Mutating a minibinder against a Bradyrhizobium helix-turn-helix regulator

The surface covered by the binder lay along the helices and neighbouring strands of a helix-turn-helix transcriptional regulator from Bradyrhizobium, and mixed nonpolar side chains with charged ones. The binder was a miniprotein of 88 residues. All structures and outcomes described here were predicted by computer, and none was measured.

Target sequence: MQRKSWASEECPMARSVDVIGDWGSLMILRQAFGGTTRFDDFQKELEISRNLLTARLKKLVVCGILERRPIAEEARRHEYVLTEMGEDLFATIIALRQWGDRWLFRPDPPPIRMLDGIDGSELEPIKVRSSRGREIKLADFRLRRRATGKQKARADNL

Starting binder sequence: MLEAKVVRSFEEFEEFLRSGNPDVVVEFELEGFIITGDPETKDVIIRNAETGEHVASLYYSKGQFRVLKRLFEEALEKGNTAVVVPKQ

In silico complex, binder last:
């Protein structure tokens, strides 16, 4: 079924969902943050069809999240490596995993731990902070449209 | 009616995107996708080349310029060029 796109809107969430908002893309990102780079390793770990994996990897490359490159100069085999843009999704993926750990493994404990690789400590829950350092709760969160750029004489000027 | 303008270098592609021209877009094909850059809005729209289905919208900026350059250069290596077409 074709998913309706939200891309014509000025919504950062909609544009993000177009890029990473499907099961295949999210699972590839999870594996990439775990160090997976080879097609066959992605396929084995995700247990998905070759065709679906190919399509999702191509999309992530075209969107700038991954880079496809030979494993060595002149090699036939390729790897898929996170770009700077792709690496910026790290906190997003960790927050999603932390939410899943909290809510989706009851009564069993979460099967996978996320640790600091230097000292072995657990990761603290991700918090949202304002530019002034204050932790922001849901009740304090507000969305506000910028009154510039693509906005012409709209409701704010009626 | 008019012959499509062909863009054969990234320098030309970049100059076009910076023009701000509201009447056209520049697009090229890569790996079964069509990548369309809008000089006016700085949007980069990715569509499936076979079906025309929308895949993603990115925002072109100097900070993300590296990605677009890499994609364009890869397309040129595969023998594709970019064309300037009227904006729908």
């Amino acid at each position: 079924m074709q998913r309706k796109s939200w891309a014509s809107e000025e919504c950062p969430m909609a544009r993000s969902v177009d890029v990473i908002g499907d099961w295949g893309s999210l699972m590839i990102l999870r594996q990439a943050f775990g160090g997976t780079t080879r097609f066959d390793d992605f396929q084995k770990e995700l247990e998905i069809s070759r065709n679906l994996l190919t399509a999702r990897l191509k999309k992530l490359v075209v969107c700038g999240i991954l880079e496809r490159r030979p494993i060595a100069e002149e090699a036939r085999r390729h790897e898929y490596v996170l770009t700077e843009m792709g690496e910026d999704l790290f906190a997003t993926i960790i927050a999603l995993r932390q939410w899943g750990d909290r809510w989706l493994f009851r009564p069993d404990p979460p099967p996978i731990r996320m640790l600091d690789g230097i000292d072995g400590s657990e990761l603290e829950p991700i918090k949202v902070r304002s530019s002034r350092g204050r932790e922001i709760k849901l009740a304090d969160f507000r969305l506000r449209r910028r009154a510039t750029g693509k906005q012409k004489a709209r409701a704010d000027n009626l | 009616m008019l012959e499509a303008k062909v863009v054969r270098s990234f320098e030309e592609f970049e100059e076009f995107l910076r023009s701000g021209n509201p009447d056209v877009v520049v697009e090229f094909e890569l790996e079964g996708f069509i990548i369309t850059g809008d000089p006016e809005t700085k949007d980069v729209i990715i569509r499936n080349a076979e079906t025309g289905e929308h895949v993603a919208s990115l925002y072109y900026s100097k900070g993300q310029f590296r990605v677009l350059k890499r994609l364009f250069e890869e397309a040129l290596e595969k023998g594709n060029t970019a064309v300037v077409v009227p904006k729908q």

In the starting model, binder residues F33, I35, I46 and L71 gathered around target V62, while binder I46 and L58 lay against target C63. Binder F33 also reached target K58 and K59, and binder V55 met the latter. Binder H54 formed a hydrogen bond with target D18, and binder D43 and R66 formed salt bridges with target R15 and E84, respectively. Each mutant was made from the best design so far and compared with it.

1. The A56T mutant came out behind the starting design in the prediction. A56, in the binder's fifth strand, had only grazed target D18, V19 and C63. With threonine there, the binder could not be placed reliably on the target, so the new contacts were unknown. Threonine is larger than alanine and branches close to the backbone, and it may have found too little room. The mutation was dropped.

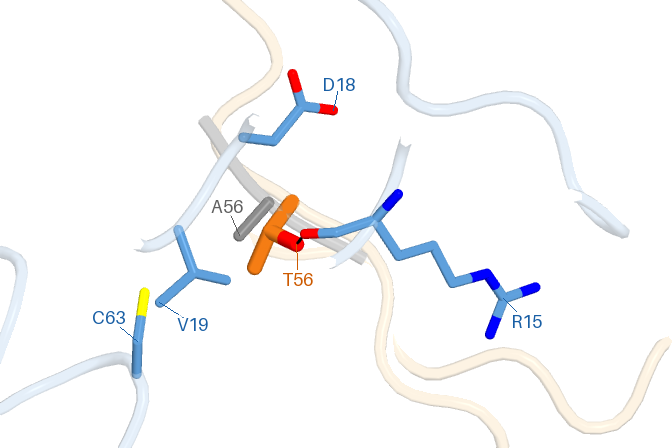
Binder mutation A56T near target R15, D18, V19 and C63, with the old side chain in gray, the new one in orange and the target's residues in blue. In every panel, a dashed line is a polar contact in that particular model; the description keeps to bonds found in a majority of the models.

2. With H54S, the binder came out far behind in the prediction. H54 sat in a binder loop and formed a hydrogen bond to target D18, whereas the mutant had no dependable modelled position on the target. Serine can also donate a hydrogen bond, but it is much shorter than histidine and probably could not span the gap to the carboxylate. Histidine was retained.

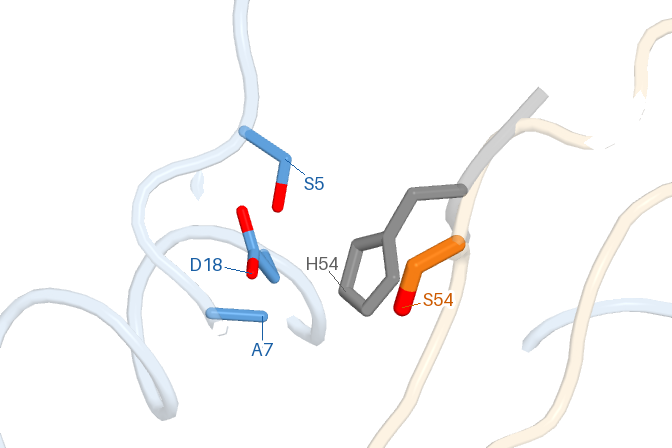
Binder mutation H54S, laid onto the earlier design's pose, with target S5, A7 and D18.

3. S57H, V67A and L68Q together came out ahead in the prediction. In the binder's fifth strand, H57 rested against target R15 as serine had, offering a ring that can lie along an arginine side chain. In its second helix, V67 had leaned on target G64, while the smaller A67 only brushed V61, G64, L66 and T83. Neither leucine nor glutamine at binder position 68 held a lasting contact. The whole binder also shifted: its R66 gained a salt bridge with target E67 and its L71 met target V61, although its D43 lost the bridge to target R15. No single mutation could be credited from this comparison, and all three were carried forward.

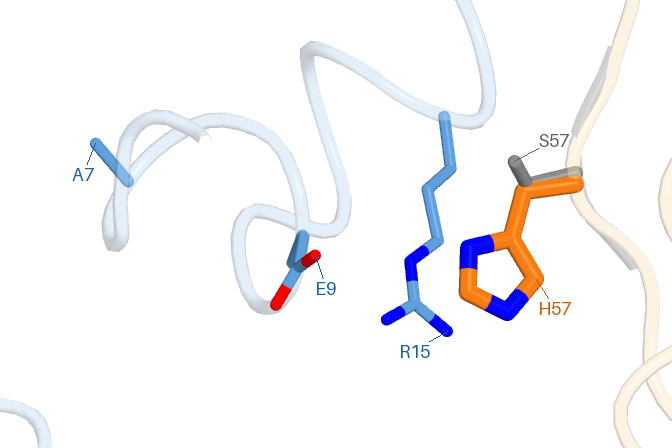
Binder mutation S57H with target A7, E9 and R15.

4. The prediction put the double mutant L30M and Y59K ahead of the best design so far. L30, in the binder's second strand, had lightly touched target V62, but M30 made no consistent contact. In the fifth strand, binder Y59 had stayed clear of the target, and its lysine replacement just reached target R15. Elsewhere, binder R70 settled against target P70, while binder R66 lost its salt bridge with target E67 and binder L71 left target V62. These changes did not readily explain the gain. Both mutations were kept.

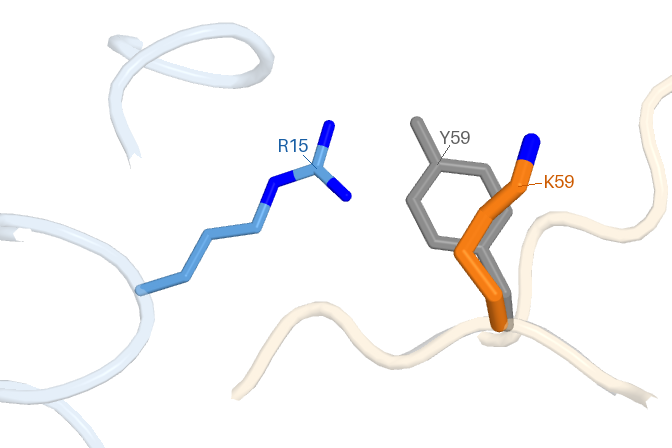
Binder mutation Y59K beside target R15.

5. A mutant carrying F33L and R70W came out far behind in the prediction. F33, in the binder's third strand, had spread across target K58, K59 and V62, but leucine reached only V62. In the second helix, binder R70 had rested on target P70, and tryptophan found no stable partner. An aromatic ring can cover the hydrocarbon stems of lysines as well as a neighbouring valine, so the reduced coverage at position 33 was a plausible cause. Its effect could not be separated from that of R70W, and both were discarded.

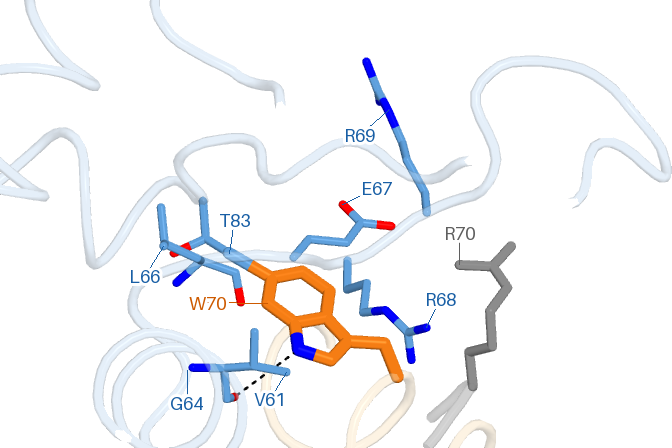
Binder mutation R70W with target V61, G64, E67, R68 and R69 among the surrounding residues.

6. Combining I46L with L58F left the binder far behind in the prediction. I46, in the binder's fourth strand, had contacted target V62 and C63, whereas leucine kept only V62. In the adjacent fifth strand, F58 still lay against target C63, as L58 had. Both mutations preserved nonpolar character but altered shape around the same cysteine, so either the lost contact or the bulkier ring could have spoiled the fit. Neither was adopted.

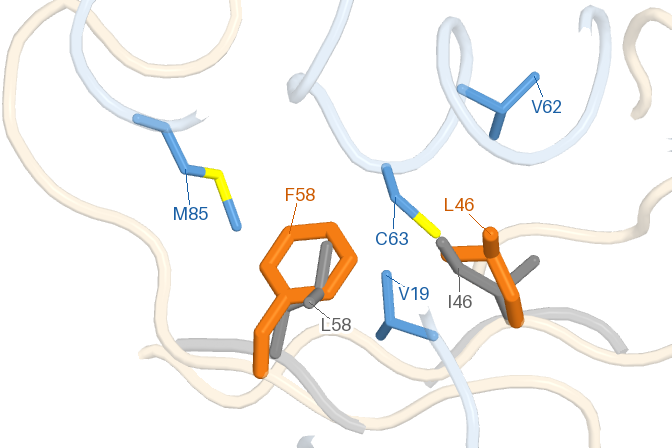
Binder mutations I46L and L58F with target V19, V62, C63 and M85.

7. On its own, L71V came out ahead in the prediction. This residue in the binder's second helix lay against target V61 both before and after the mutation. Meanwhile, binder M30 came into contact with target V62, and binder E31 lost a salt bridge with target K58. The shorter valine may have let the helix sit more comfortably while preserving a nonpolar contact. This mutant became the best design so far.

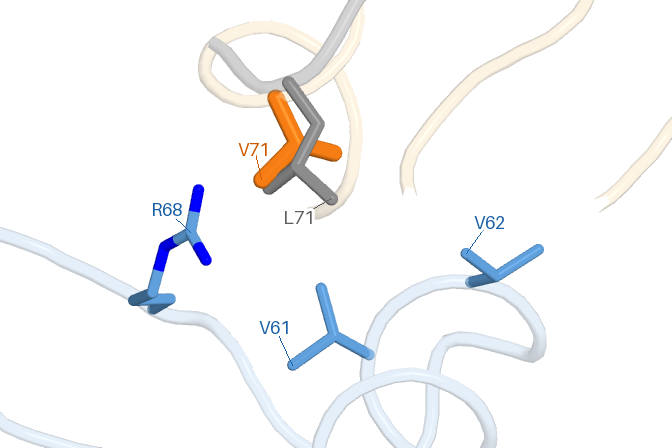
Binder mutation L71V with target V61, V62 and R68.

8. The E31D mutant fell behind in the prediction. From a binder loop, E31 had stretched along target K58 and V62 and formed a salt bridge with target R68. Aspartate retained only the contact with K58, and binder V71 also lost touch with target V61. Because the charge was unchanged, the likely problem was reach, since aspartate is shorter by a methylene group. Glutamate stayed.

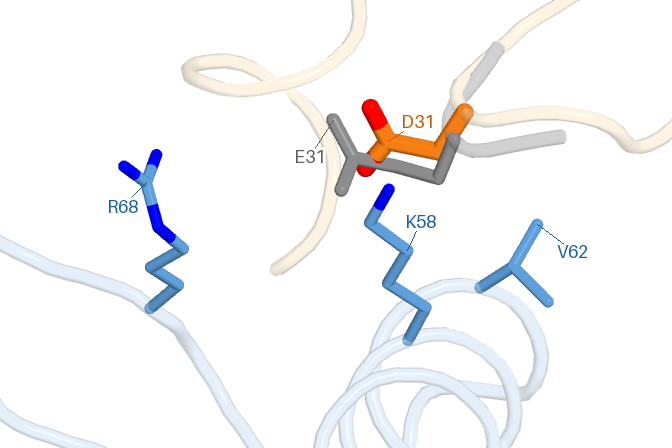
Binder mutation E31D with target K58, V62 and R68.

9. F33W, Q68V and R70K, introduced together, came out far behind in the prediction. Beforehand, binder F33 had covered target K58, K59 and V62, and binder R70 had met target P70. Binder Q68 had by this stage come to lie against target V62 and form a hydrogen bond with its backbone. The mutant gave no trustworthy arrangement of the complex. A valine side chain cannot make that hydrogen bond, and tryptophan may have been too large for the site, but the blame could not be divided among the mutations. All were rejected.

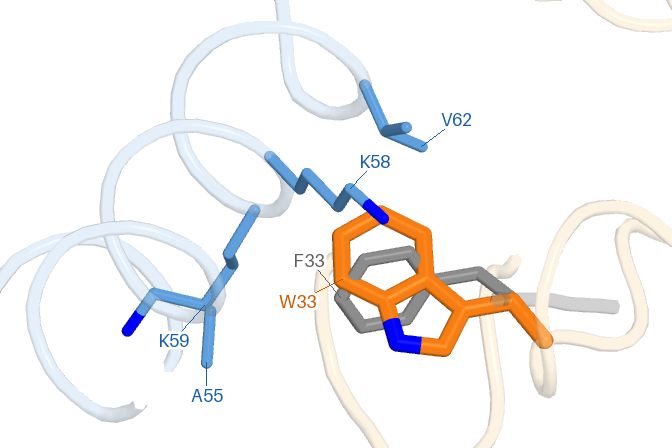
Binder mutation F33W, laid onto the earlier design's pose, with target A55, K58, K59 and V62.

10. The prediction placed A56I with L58F far behind the best design so far. Both mutations lay in the binder's fifth strand. Isoleucine pressed against target V19 and C63, which alanine had only skimmed, but F58 lost the contact that leucine had made with target C63, and binder I46 lost its contact there too. The added bulk may have displaced the existing packing around the cysteine. That reading agreed with the earlier A56T result, although neither mutation was isolated here. The pair was dropped.

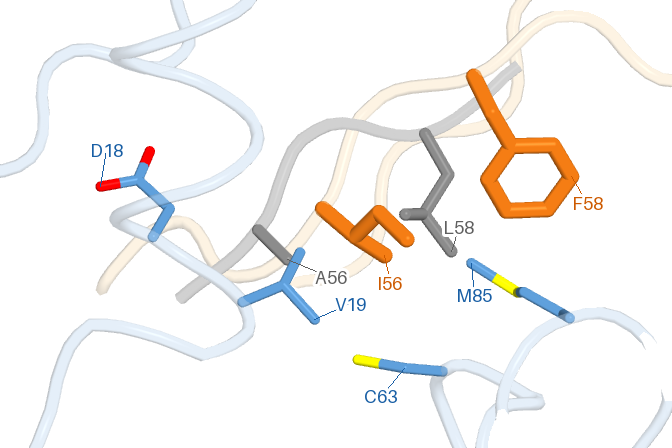
Binder mutations A56I and L58F with target D18, V19, C63 and M85.

11. Tested alone, I46L came out about level in the prediction. As before, leucine in the binder's fourth strand kept the contact with target V62 and gave up the one with C63. That loss evidently cost little, which pointed to L58F, or to the combination, as the cause of the large setback in mutant 6, although the binder had since acquired L71V. With no clear gain, I46 was retained.

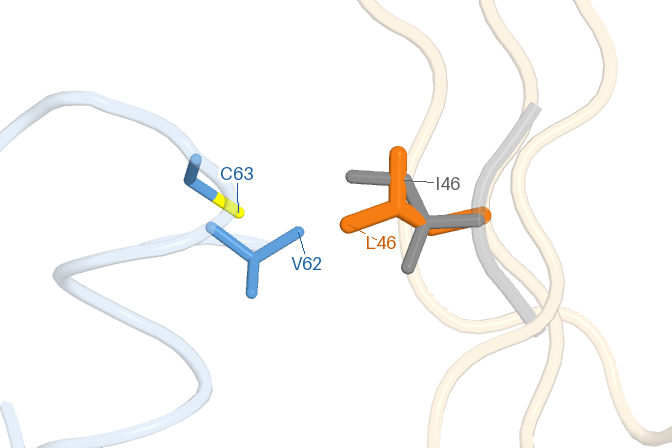
Binder mutation I46L with target V62 and C63.

12. The mutant bearing K42Y and L58I finished far behind in the prediction. Position 42, in the binder's fourth strand, had no persistent contact with the target as either lysine or tyrosine. Binder I58 touched target C63, as leucine had, so the contacts did not account for the result. Isoleucine branches nearer the backbone and may have fitted less well, but an effect of K42Y could not be excluded. Neither mutation was carried forward.

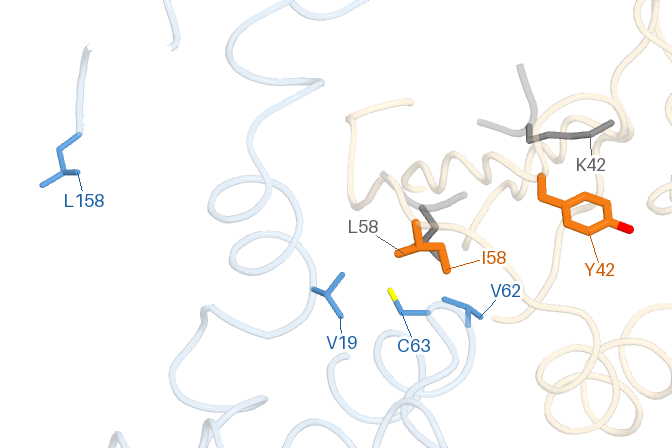
Binder mutations L58I and K42Y with target V19, V62, C63 and L158.

13. V55H came out behind in the prediction. Both valine and histidine, at this position in the binder's fifth strand, lay against target K59. The unchanged partner gave little explanation, but a compact nonpolar side chain may have suited the lysine's hydrocarbon stem better than a larger, polar ring. Valine also tends to stabilize strands, and it was kept.

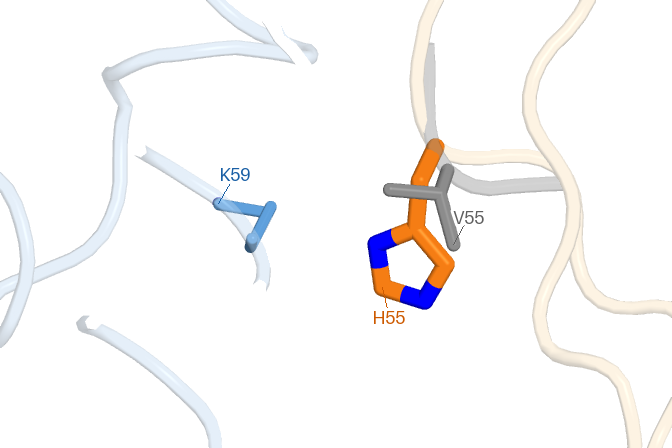
Binder mutation V55H beside target K59.

14. With R18E and R70N, the binder moved ahead in the prediction. Position 18, in the binder's first helix, made no regular contact with the target before or after. In the second helix, N70 exchanged arginine's contact with target P70 for a hydrogen bond to the backbone of target R68, while binder M30 drew away from target V62. The short amide may have suited the exposed backbone of this target strand. Both mutations also made the binder less positive, which could have helped beside a surface rich in lysine and arginine. Their contributions were not separated, and both were kept.

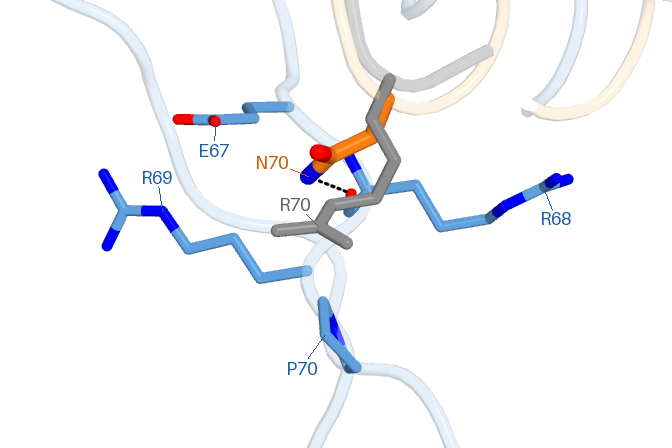
Binder mutation R70N with target E67, R68, R69 and P70.

15. The reversion H57S came out behind in the prediction. Serine in the binder's fifth strand still touched target R15, but presumably covered less of the arginine than the histidine ring had. This comparison isolated one of the mutations from mutant 3 and supported a contribution from H57, at least in this later background. Histidine remained.

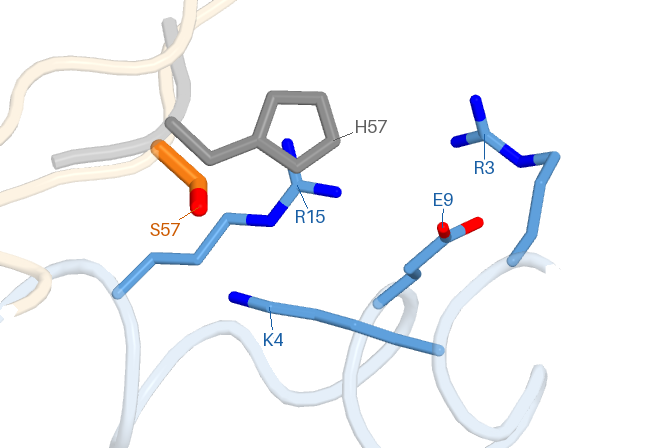
Binder mutation H57S with target R3, K4, E9 and R15.

The best design overall was mutant 14, which carried R18E, L30M, S57H, Y59K, V67A, L68Q, R70N and L71V. It came out far ahead of the starting design in the prediction, and its interface was modelled with confidence.

Final binder sequence: MLEAKVVRSFEEFEEFLESGNPDVVVEFEMEGFIITGDPETKDVIIRNAETGEHVAHLKYSKGQFRAQKNVFEEALEKGNTAVVVPKQ

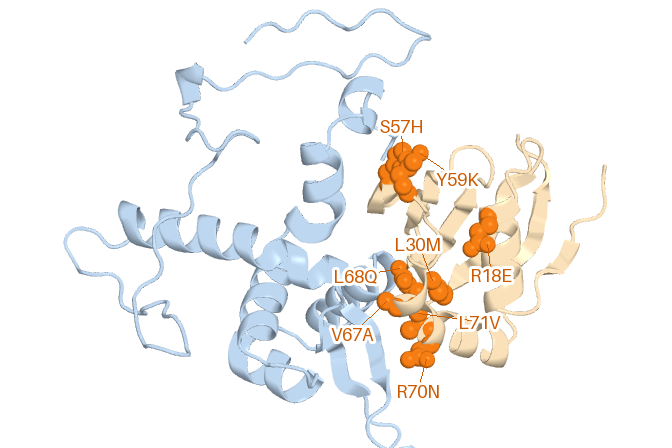
The whole final complex, with the target in pale blue, the binder in pale orange and the side chains that differ from the start as orange spheres.

For this target, the predictions favored a nonpolar core around target V61, V62 and C63, supplied by binder F33, I35, I46, L58 and V71. Leucine served about as well as isoleucine at binder position 46, and valine did better than leucine at 71. Every mutant that replaced binder F33 or L58 fell far behind, though always with other mutations present. Binder position 56 appeared to need a small residue, and position 55 did better with valine than histidine against target K59.

Around this core, the predictions favored polar side chains of suitable length: binder H54 for target D18, H57 against target R15, and E31 for the salt bridge with target R68, which binder E74 also reached in the final model. The amides of binder Q68 and N70 bonded to the target backbone at V62 and R68, respectively, although neither was tested alone. The changes to avoid, on this computed evidence, were shortening the binder side chains at 31, 54 and 57 and crowding target C63 with larger residues.